# Helix Chemistry on a Mixed Strand Surface of a MATH Domain

## The site and its chemical problem

The target is a MATH domain-containing protein from the nematode *Panagrolaimus davidi*, possibly one domain of it. The binder is an 80-residue helical minibinder.

Target sequence: MNPPLKAIFSDFTPSQFLLRSYTDLSWDNRIVITNEQLYERGVDHSFKISTRASTVDPQTWNWTLKFTIASTVPNSHDQLKLNLASDDIDHSRSVEYLISVVGERKILRQVWGMKNFTKTRYHTDLDLQSKINVNELFSENSPLLVHGCLHLQLNLRPIL

Starting binder sequence: SERLKLAILMSIIEDLKKDAGENNPKLLKKRAQLIEQAKNGMDFDRIVSLVEETIQDVKEAGKNPEVYKENLEQFMALKQ

The two are predicted to dock like this:
């Protein structure tokens, strides 16, 4: 069948170099999705993110991260959407991205990818659903939640 | 840069997944061929040819070819 993009990414696993290699260049943000927000189905929860355009350019790139639990369509299962948009894009912006579901003292799940953002395709789903089962997320005493909240960390690294 | 070429290629691969859905064998075949290039080593001329064919297949599928044209232009600008 059609291998998902992350099957390709398994050859470039984040545990090997992405977190450490991002320490000097990473533009990371911690995103907390509250328990109330998790239960607001079909509602977009937006978070603004700023990163440097490169290690040498002081220009800032702005992004919008949008979290949605998409559900209630007949014959559809709940779907977790995590969309990253490049705000006010005027030329292509290529990034490596790493999304981590963070527990109290450890990383619970990770999704890594690369994306060339363009004016025509300025946003993409980061495929967090490939690492999080939505039923697990909403289970009683979910191991993915810290005091009922979902903690995400987003690291972006420009590709030059 | 090889990493920038790879990022562009992977973006095309992801866009094809979205445009092909479950039922477009032409787009899925092109996606598989591009995945092979990303996984096994990128041949610049092969990728350009595959993306040019992809643009035509995308048009025939009634999907927006512009993102593929943009990515192809950027990929071609990285030729040594």
């Amino acid at each position: 069948m059609n291998p998902p993009l992350k099957a390709i990414f398994s050859d470039f696993t984040p545990s090997q170099f992405l977190l450490r290699s991002y320490t000097d260049l990473s533009w990371d943000n911690r995103i907390v999705i509250t328990n109330e927000q998790l239960y607001e189905r079909g509602v977009d929860h937006s978070f603004k993110i700023s990163t440097r355009a490169s290690t040498v350019d002081p220009q800032t790139w702005n992004w919008t991260l949008k979290f949605t639990i998409a559900s209630t369509v007949p014959n559809s299962h709940d779907q977790l959407k995590l969309n990253l948009a490049s705000d006010d894009i005027d030329h292509s912006r290529s990034v490596e991205y790493l999304i981590s579901v963070v527990g109290e003292r450890k990383i619970l799940r990770q999704v890594w990818g690369m994306k060339n953002f363009t004016k025509t395709r300025y946003h993409t789903d980061l495929d967090l659903q490939s690492k999080i089962n939505v039923n697990e997320l909403f289970s009683e005493n979910s191991p993915l939640l810290v005091h009922g909240c979902l903690h995400l960390q987003l690291n972006l690294r420009p590709i030059l | 840069s090889e990493r920038l070429k790879l990022a562009i290629l992977m973006s095309i691969i992801e866009d094809l997944k979205k445009d092909a859905g479950e039922n477009n064998p032409k787009l899925l075949k092109k996606r598989a061929q591009l995945i092979e290039q990303a996984k096994n080593g990128m041949d610049f001329d092969r990728i350009v040819s595959l993306v040019e064919e992809t643009i035509q297949d995308v048009k025939e599928a009634g999907k927006n070819p512009e993102v593929y044209k943009e990515n192809l232009e950027q990929f071609m600008a990285l030729k040594q």

The site poses a mixed problem. Greasy target residues (L5, F9, M114, I159, L160) lie close to charged ones (E96, K115, R121) and to polar ones (S92, N116, T118, T120). A binder must cover the first group without leaving the others unpaired. The starting design does this with two helices. On helix 1, binder L4, L6, A7 and M10 meet the greasy patch, while R3 pairs with target E96 and D15 with K115 and R121. On helix 4, binder E70, N71 and Q74 hydrogen-bond to the polar residues.

Every effect reported here rests on how a structure prediction model scores the interface; structures and outcomes alike are computed, not measured. Each round changes the incumbent, the best design so far.

## 1. R3A and K39R

R3A, made together with K39R, is computed to be unfavorable, and the incumbent stays. Binder R3 forms a salt bridge with target E96, whereas K39 on helix 2 has no steady partner. The model finds no dependable placement for the variant. Alanine carries no charge to answer E96, which probably contributes, though the pair is not separated.

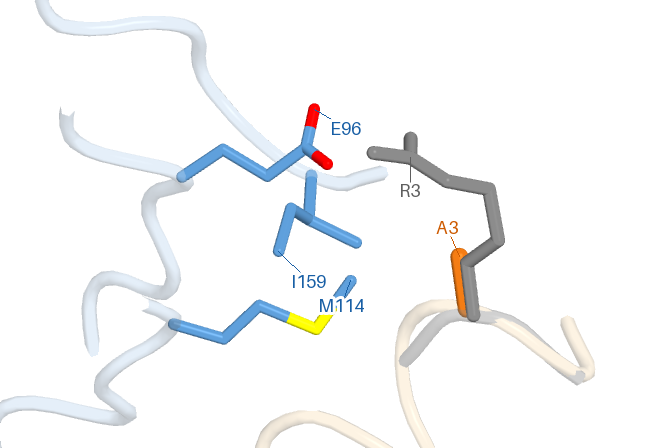
Close-up of R3A, with the old side chain in gray, the new one in orange and target residues E96, M114 and I159 in blue. The close-ups each come from a single predicted structure, whose polar contacts are dashed; the discussion ignores those that don't recur across predictions.

## 2. L4K and A7V

The paired changes L4K and A7V are computed to be favorable, and both are carried forward. Binder L4 rests against target I159; K4 lies instead along S94 and L160. At position 7, alanine touches only M114, while valine also reaches K115, N116 and I159. The larger nonpolar side chain plausibly helps by covering more of the surface, but the round cannot divide the credit.

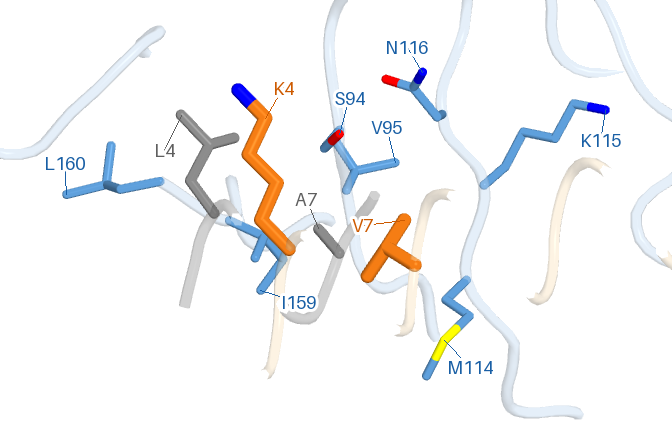
Close-up of L4K and A7V beside target residues S94, V95, M114, K115, N116, I159 and L160.

## 3. E2Q and E70I

E2Q with E70I is computed to be unfavorable, so neither is kept. Position 2 has no steady contact before or after. Binder E70 hydrogen-bonds to target T118 and T120, and also to the backbone of T120. I70 still lies against both threonines but makes none of those bonds. An aliphatic side chain cannot replace them, the likeliest reason for the loss.

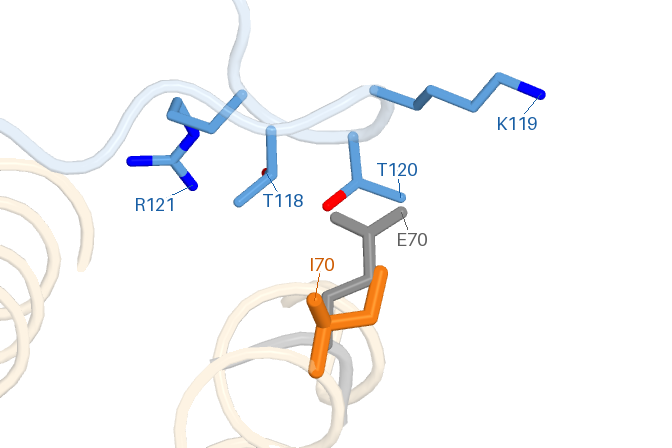
Close-up of E70I, with target residues T118, K119, T120 and R121.

## 4. E2H and E70D

Here E2H joins E70D, and the pair is computed to be strongly unfavorable. H2 finds no steady contact, just like E2. D70 keeps the acid but only one hydrogen bond, to target T120, and loses the packing on both threonines. Aspartate's shorter side chain probably reaches less. Elsewhere, binder K4 leaves L160 and L6 leaves F9.

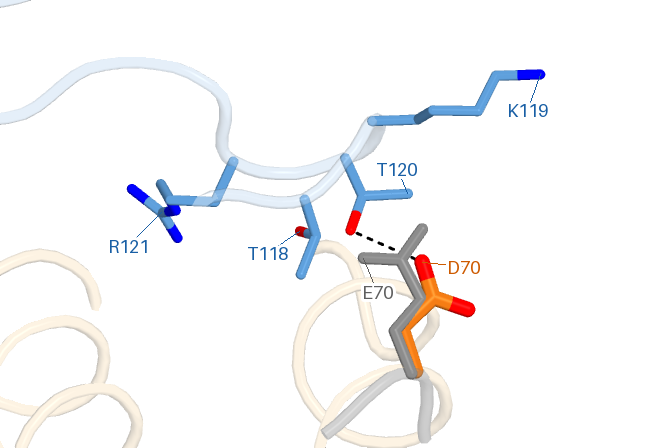
Close-up of E70D, with target residues T118, K119, T120 and R121.

## 5. E2A, R3F and E14D

The triple change E2A, R3F and E14D is computed to be strongly unfavorable; the incumbent is unchanged. Binder R3 pairs with target E96 and lies against F12 and I159, and E14 hydrogen-bonds to T124. The variant has no trustworthy pose. Phenylalanine could suit the greasy neighbors but cannot pair with E96, a probable cost. The shares of the three changes remain unknown.

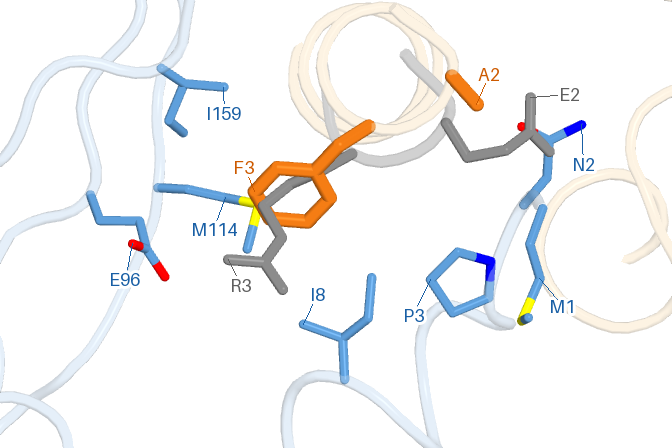
Close-up of E2A and R3F, with target residues M1, N2, P3, I8, E96, M114 and I159.

## 6. L6M and E70F

L6M plus E70F is computed to be strongly unfavorable, and the incumbent holds. Binder F70 settles against target S92 and T118 without any of E70's hydrogen bonds. M6 merely grazes M114, where L6 had covered F9, and I8 loses N116. K4 gains a hydrogen bond to S94. An aromatic ring cannot supply the acid's bonds to the threonines, which likely outweighs that gain.

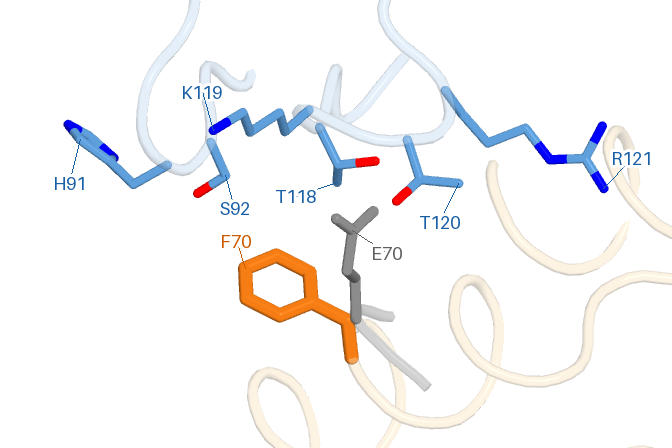
Close-up of E70F, with target residues H91, S92, T118, K119, T120 and R121.

## 7. E14D, K39E and Q74N

Together, E14D, K39E and Q74N are computed to be favorable, and all three enter the incumbent. Binder E14 gives up its hydrogen bond to target T124, and D14 forms a salt bridge with K115 instead. N74 retains Q74's hydrogen bonds to S92 and N116. K39 lies against L5, while E39 only skims P3, P4 and A7. The new charge pair at K115 is a plausible source of the gain, though not an isolated one.

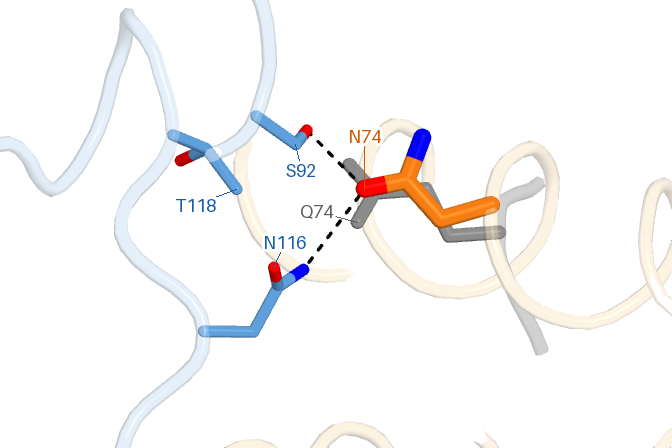
Close-up of Q74N, with target residues S92, N116 and T118.

## 8. D14E and K18Y

D14E, combined with K18Y, is computed to be strongly unfavorable, so D14 and K18 stay. E14 loses the salt bridge with target K115 and finds no steady replacement. Binder K18 sits near the like-charged R121; Y18 removes that clash but gains no steady contact. N74 also loses S92, and S11 loses its packing on N116. Losing the K115 pair is a likely part of the cost.

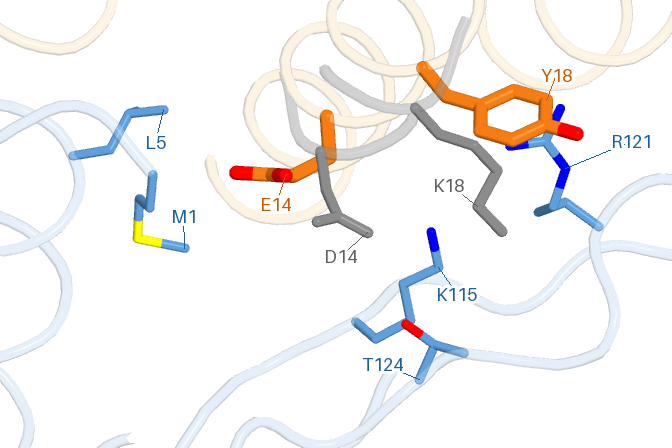
Close-up of D14E and K18Y, with target residues M1, L5, K115, R121 and T124.

## 9. E70L and N74Y

E70L and N74Y are computed to be strongly unfavorable as a pair, and the incumbent survives. Binder E70 bonds to target T118 and T120, and N74 to S92 and N116. No reliable pose emerges for the variant. Leucine cannot make E70's hydrogen bonds, and tyrosine is much bulkier than asparagine; either could be responsible.

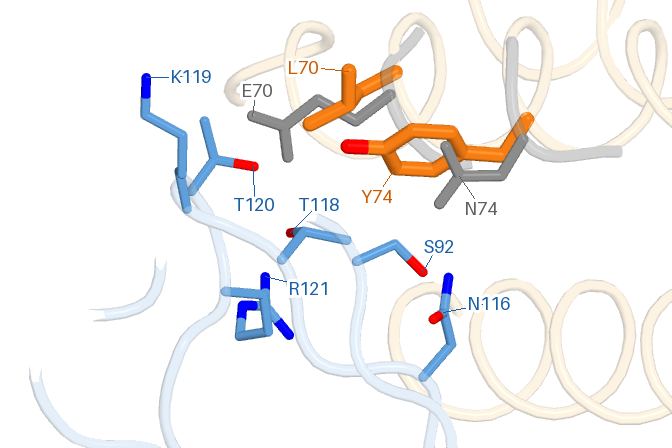
Close-up of E70L and N74Y, with target residues S92, N116, T118, K119, T120 and R121.

## 10. D14T and D19N

D14T accompanied by D19N is computed to be strongly unfavorable, and neither is adopted. Binder D14 holds target K115 through a salt bridge; D19 only brushes R121. The variant's placement is uncertain. Threonine is neutral and cannot form that salt bridge, so position 14 is the likelier culprit, without proof.

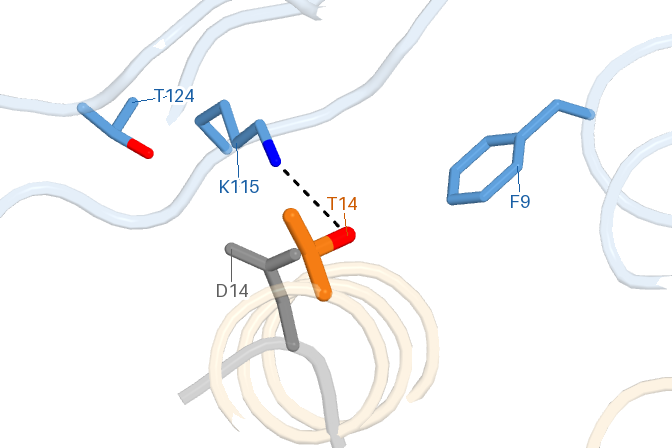
Close-up of D14T, with target residues F9, K115 and T124.

## 11. I8L, D14S and E66F

The set I8L, D14S and E66F is computed to be strongly unfavorable; the incumbent stands. Binder I8 lies against target N116, D14 pairs with K115, and E66 has slight contact with T120. The model gives no firm pose afterward. Serine, like threonine, lacks the charge to pair with K115, but the other two changes may also contribute.

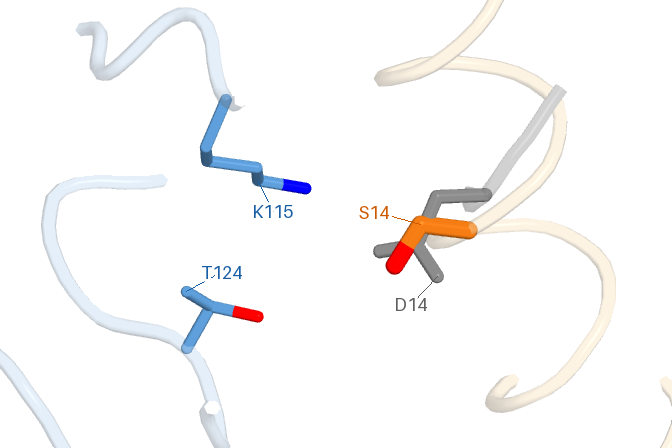
Close-up of D14S, with target residues K115 and T124.

## 12. R3K and V67L

R3K with V67L is computed to be strongly unfavorable, and both are dropped. The local contacts barely explain this: binder K3 keeps the salt bridge with target E96 and its neighbors F12 and I159, and L67 still covers T120 and R121. The visible losses lie elsewhere, as V7 leaves S94, M10 leaves M114 and S11 leaves N116. Why they follow is unclear.

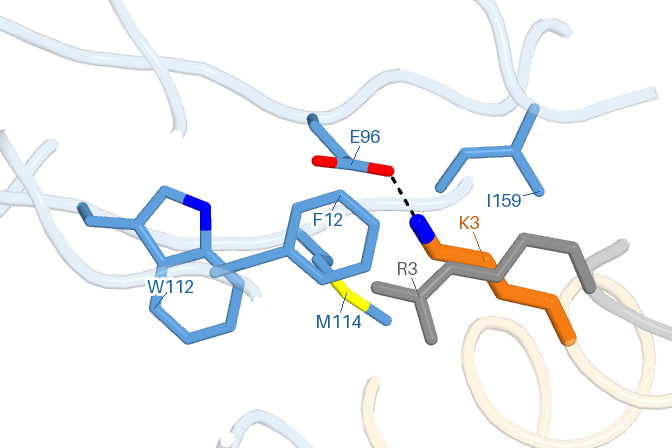
Close-up of R3K, with target residues F12, E96, W112, M114 and I159.

## 13. K4D, V7A and D15E

Changing K4D, V7A and D15E together is computed to be strongly unfavorable, and the incumbent remains. Binder K4 lies along target S94 and L160, V7 spans S94 to I159, and D15 pairs with K115 and R121. The variant has no dependable pose. Alanine's smaller side chain would cover less of the greasy surface, one probable cost among three changes.

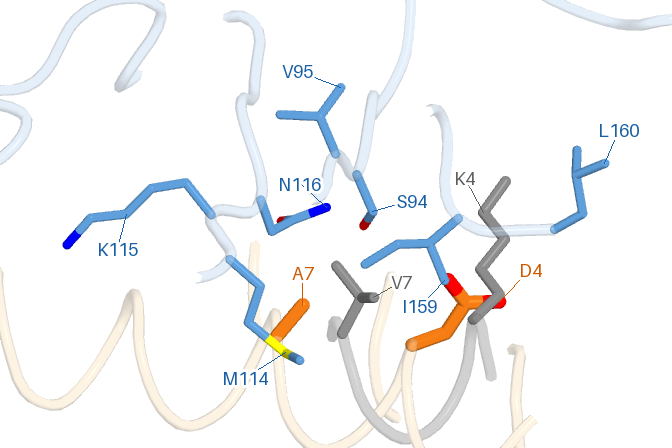
Close-up of K4D and V7A, with target residues S94, V95, M114, K115, N116, I159 and L160.

## 14. D15E and K18Y

D15E and K18Y, now paired, are computed to be favorable, and both are carried forward. Binder E15 keeps the salt bridge with target R121 but gives up the one with K115, which D14 can still serve. Y18 makes no steady contact, yet it takes a positive charge away from R121. That relief is a reasonable explanation, though the two changes are not separated.

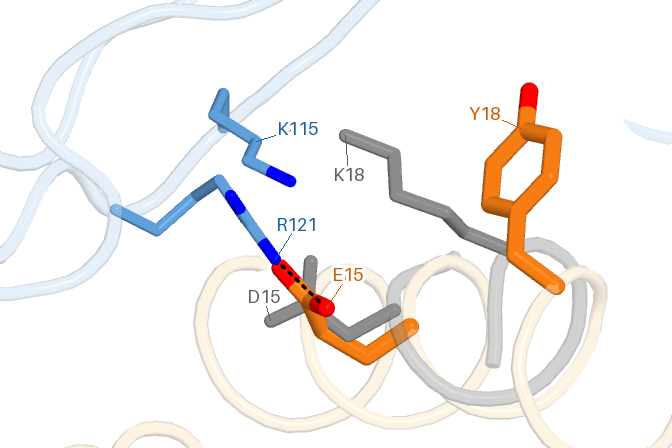
Close-up of D15E and K18Y, with target residues K115 and R121.

## 15. S11E and E39R

S11E, tried with E39R, is computed to be strongly unfavorable, leaving the incumbent as it was. Binder S11's side chain hydrogen-bonds to the backbone of target N116, and E39 rests against L5. Neither new residue is placed with confidence. Glutamate is larger than serine and charged, so it may not fit this close contact; the part played by E39R is unresolved.

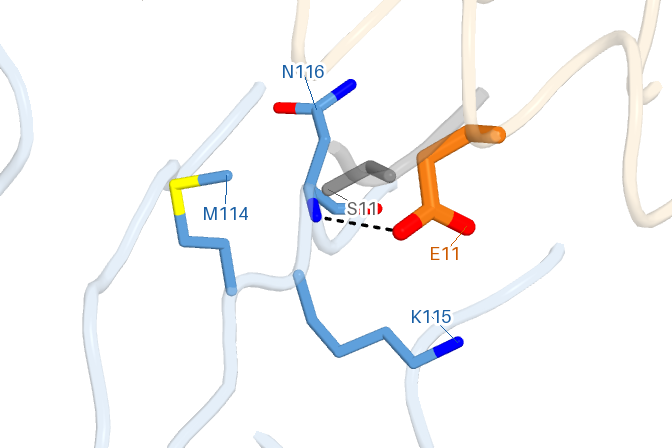
Close-up of S11E, with target residues M114, K115 and N116.

## 16. V7E and E39F

V7E alongside E39F is computed to be strongly unfavorable, and V7 and E39 are retained. Binder V7 covers target M114, K115, N116 and I159. The variant yields no convincing pose. A charged glutamate is poorly suited to lie between M114 and I159, a likely cause, although E39F cannot be excluded.

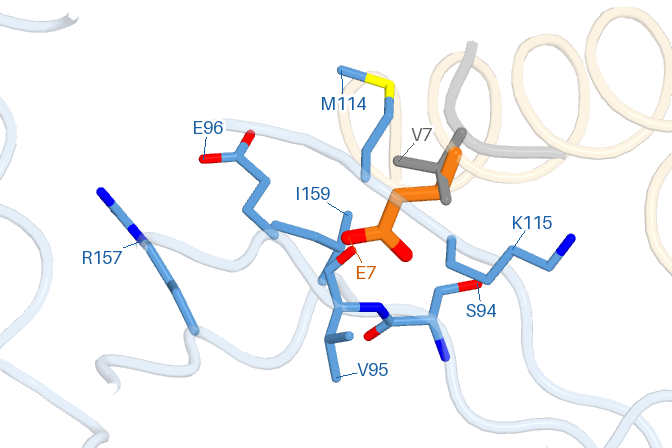
Close-up of V7E, with target residues S94, V95, E96, M114, K115, R157 and I159.

## 17. R3G and N71H

R3G and N71H are computed to be strongly unfavorable together, and the incumbent is kept. G3 has no side chain to pair with target E96 and only grazes I159. Binder H71 preserves N71's hydrogen bond to N116 and adds packing there. The lost salt bridge at position 3 is therefore the more probable cause.

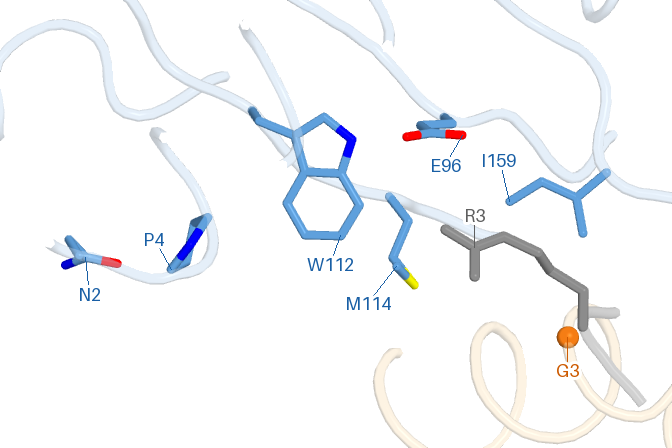
Close-up of R3G, with target residues N2, P4, E96, W112, M114 and I159.

## The best design

The best design is the incumbent left by round 14. It is computed to be far more favorable than the start, with a confidently predicted interface.

Final binder sequence: SERKKLVILMSIIDELKYDAGENNPKLLKKRAQLIEQAENGMDFDRIVSLVEETIQDVKEAGKNPEVYKENLENFMALKQ

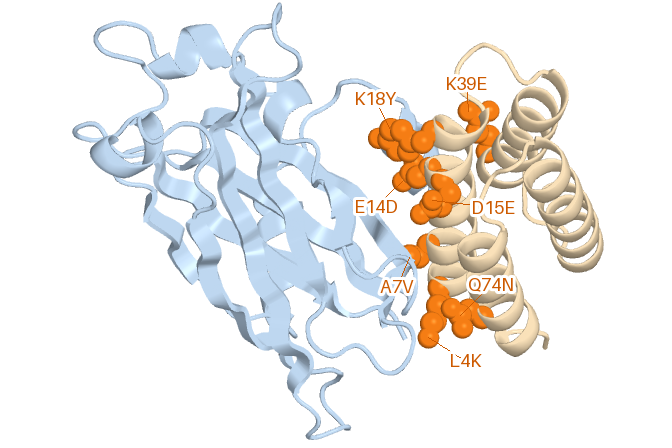
The whole final complex, with the target in pale blue, the binder in pale orange and the side chains that differ from the start as orange spheres.

## What this target wants from a binder

The predictions favor a helix 1 that alternates charge and grease. Position 3 wants arginine facing target E96: alanine, phenylalanine, glycine and even lysine all fare worse, though each came with other changes. Position 7 wants valine against M114 and I159, rather than smaller alanine or charged glutamate. M10, never varied, covers L5, F9 and M114. Position 11 favors a small serine that can bond to N116's backbone.

Acids suit the basic patch. Aspartate at 14 is favored for K115 over glutamate, threonine or serine, and glutamate at 15 serves R121. A lysine at 18 is best avoided near R121; tyrosine is favored there only alongside D14.

On helix 4, the clearest lesson is E70. Isoleucine, aspartate, phenylalanine and leucine all lose out, so both the acid and its length seem to matter for T118 and T120. Asparagines at 71 and 74 suit N116 and S92.

Because every round combined changes, these preferences are inferences, strongest where several variants agree.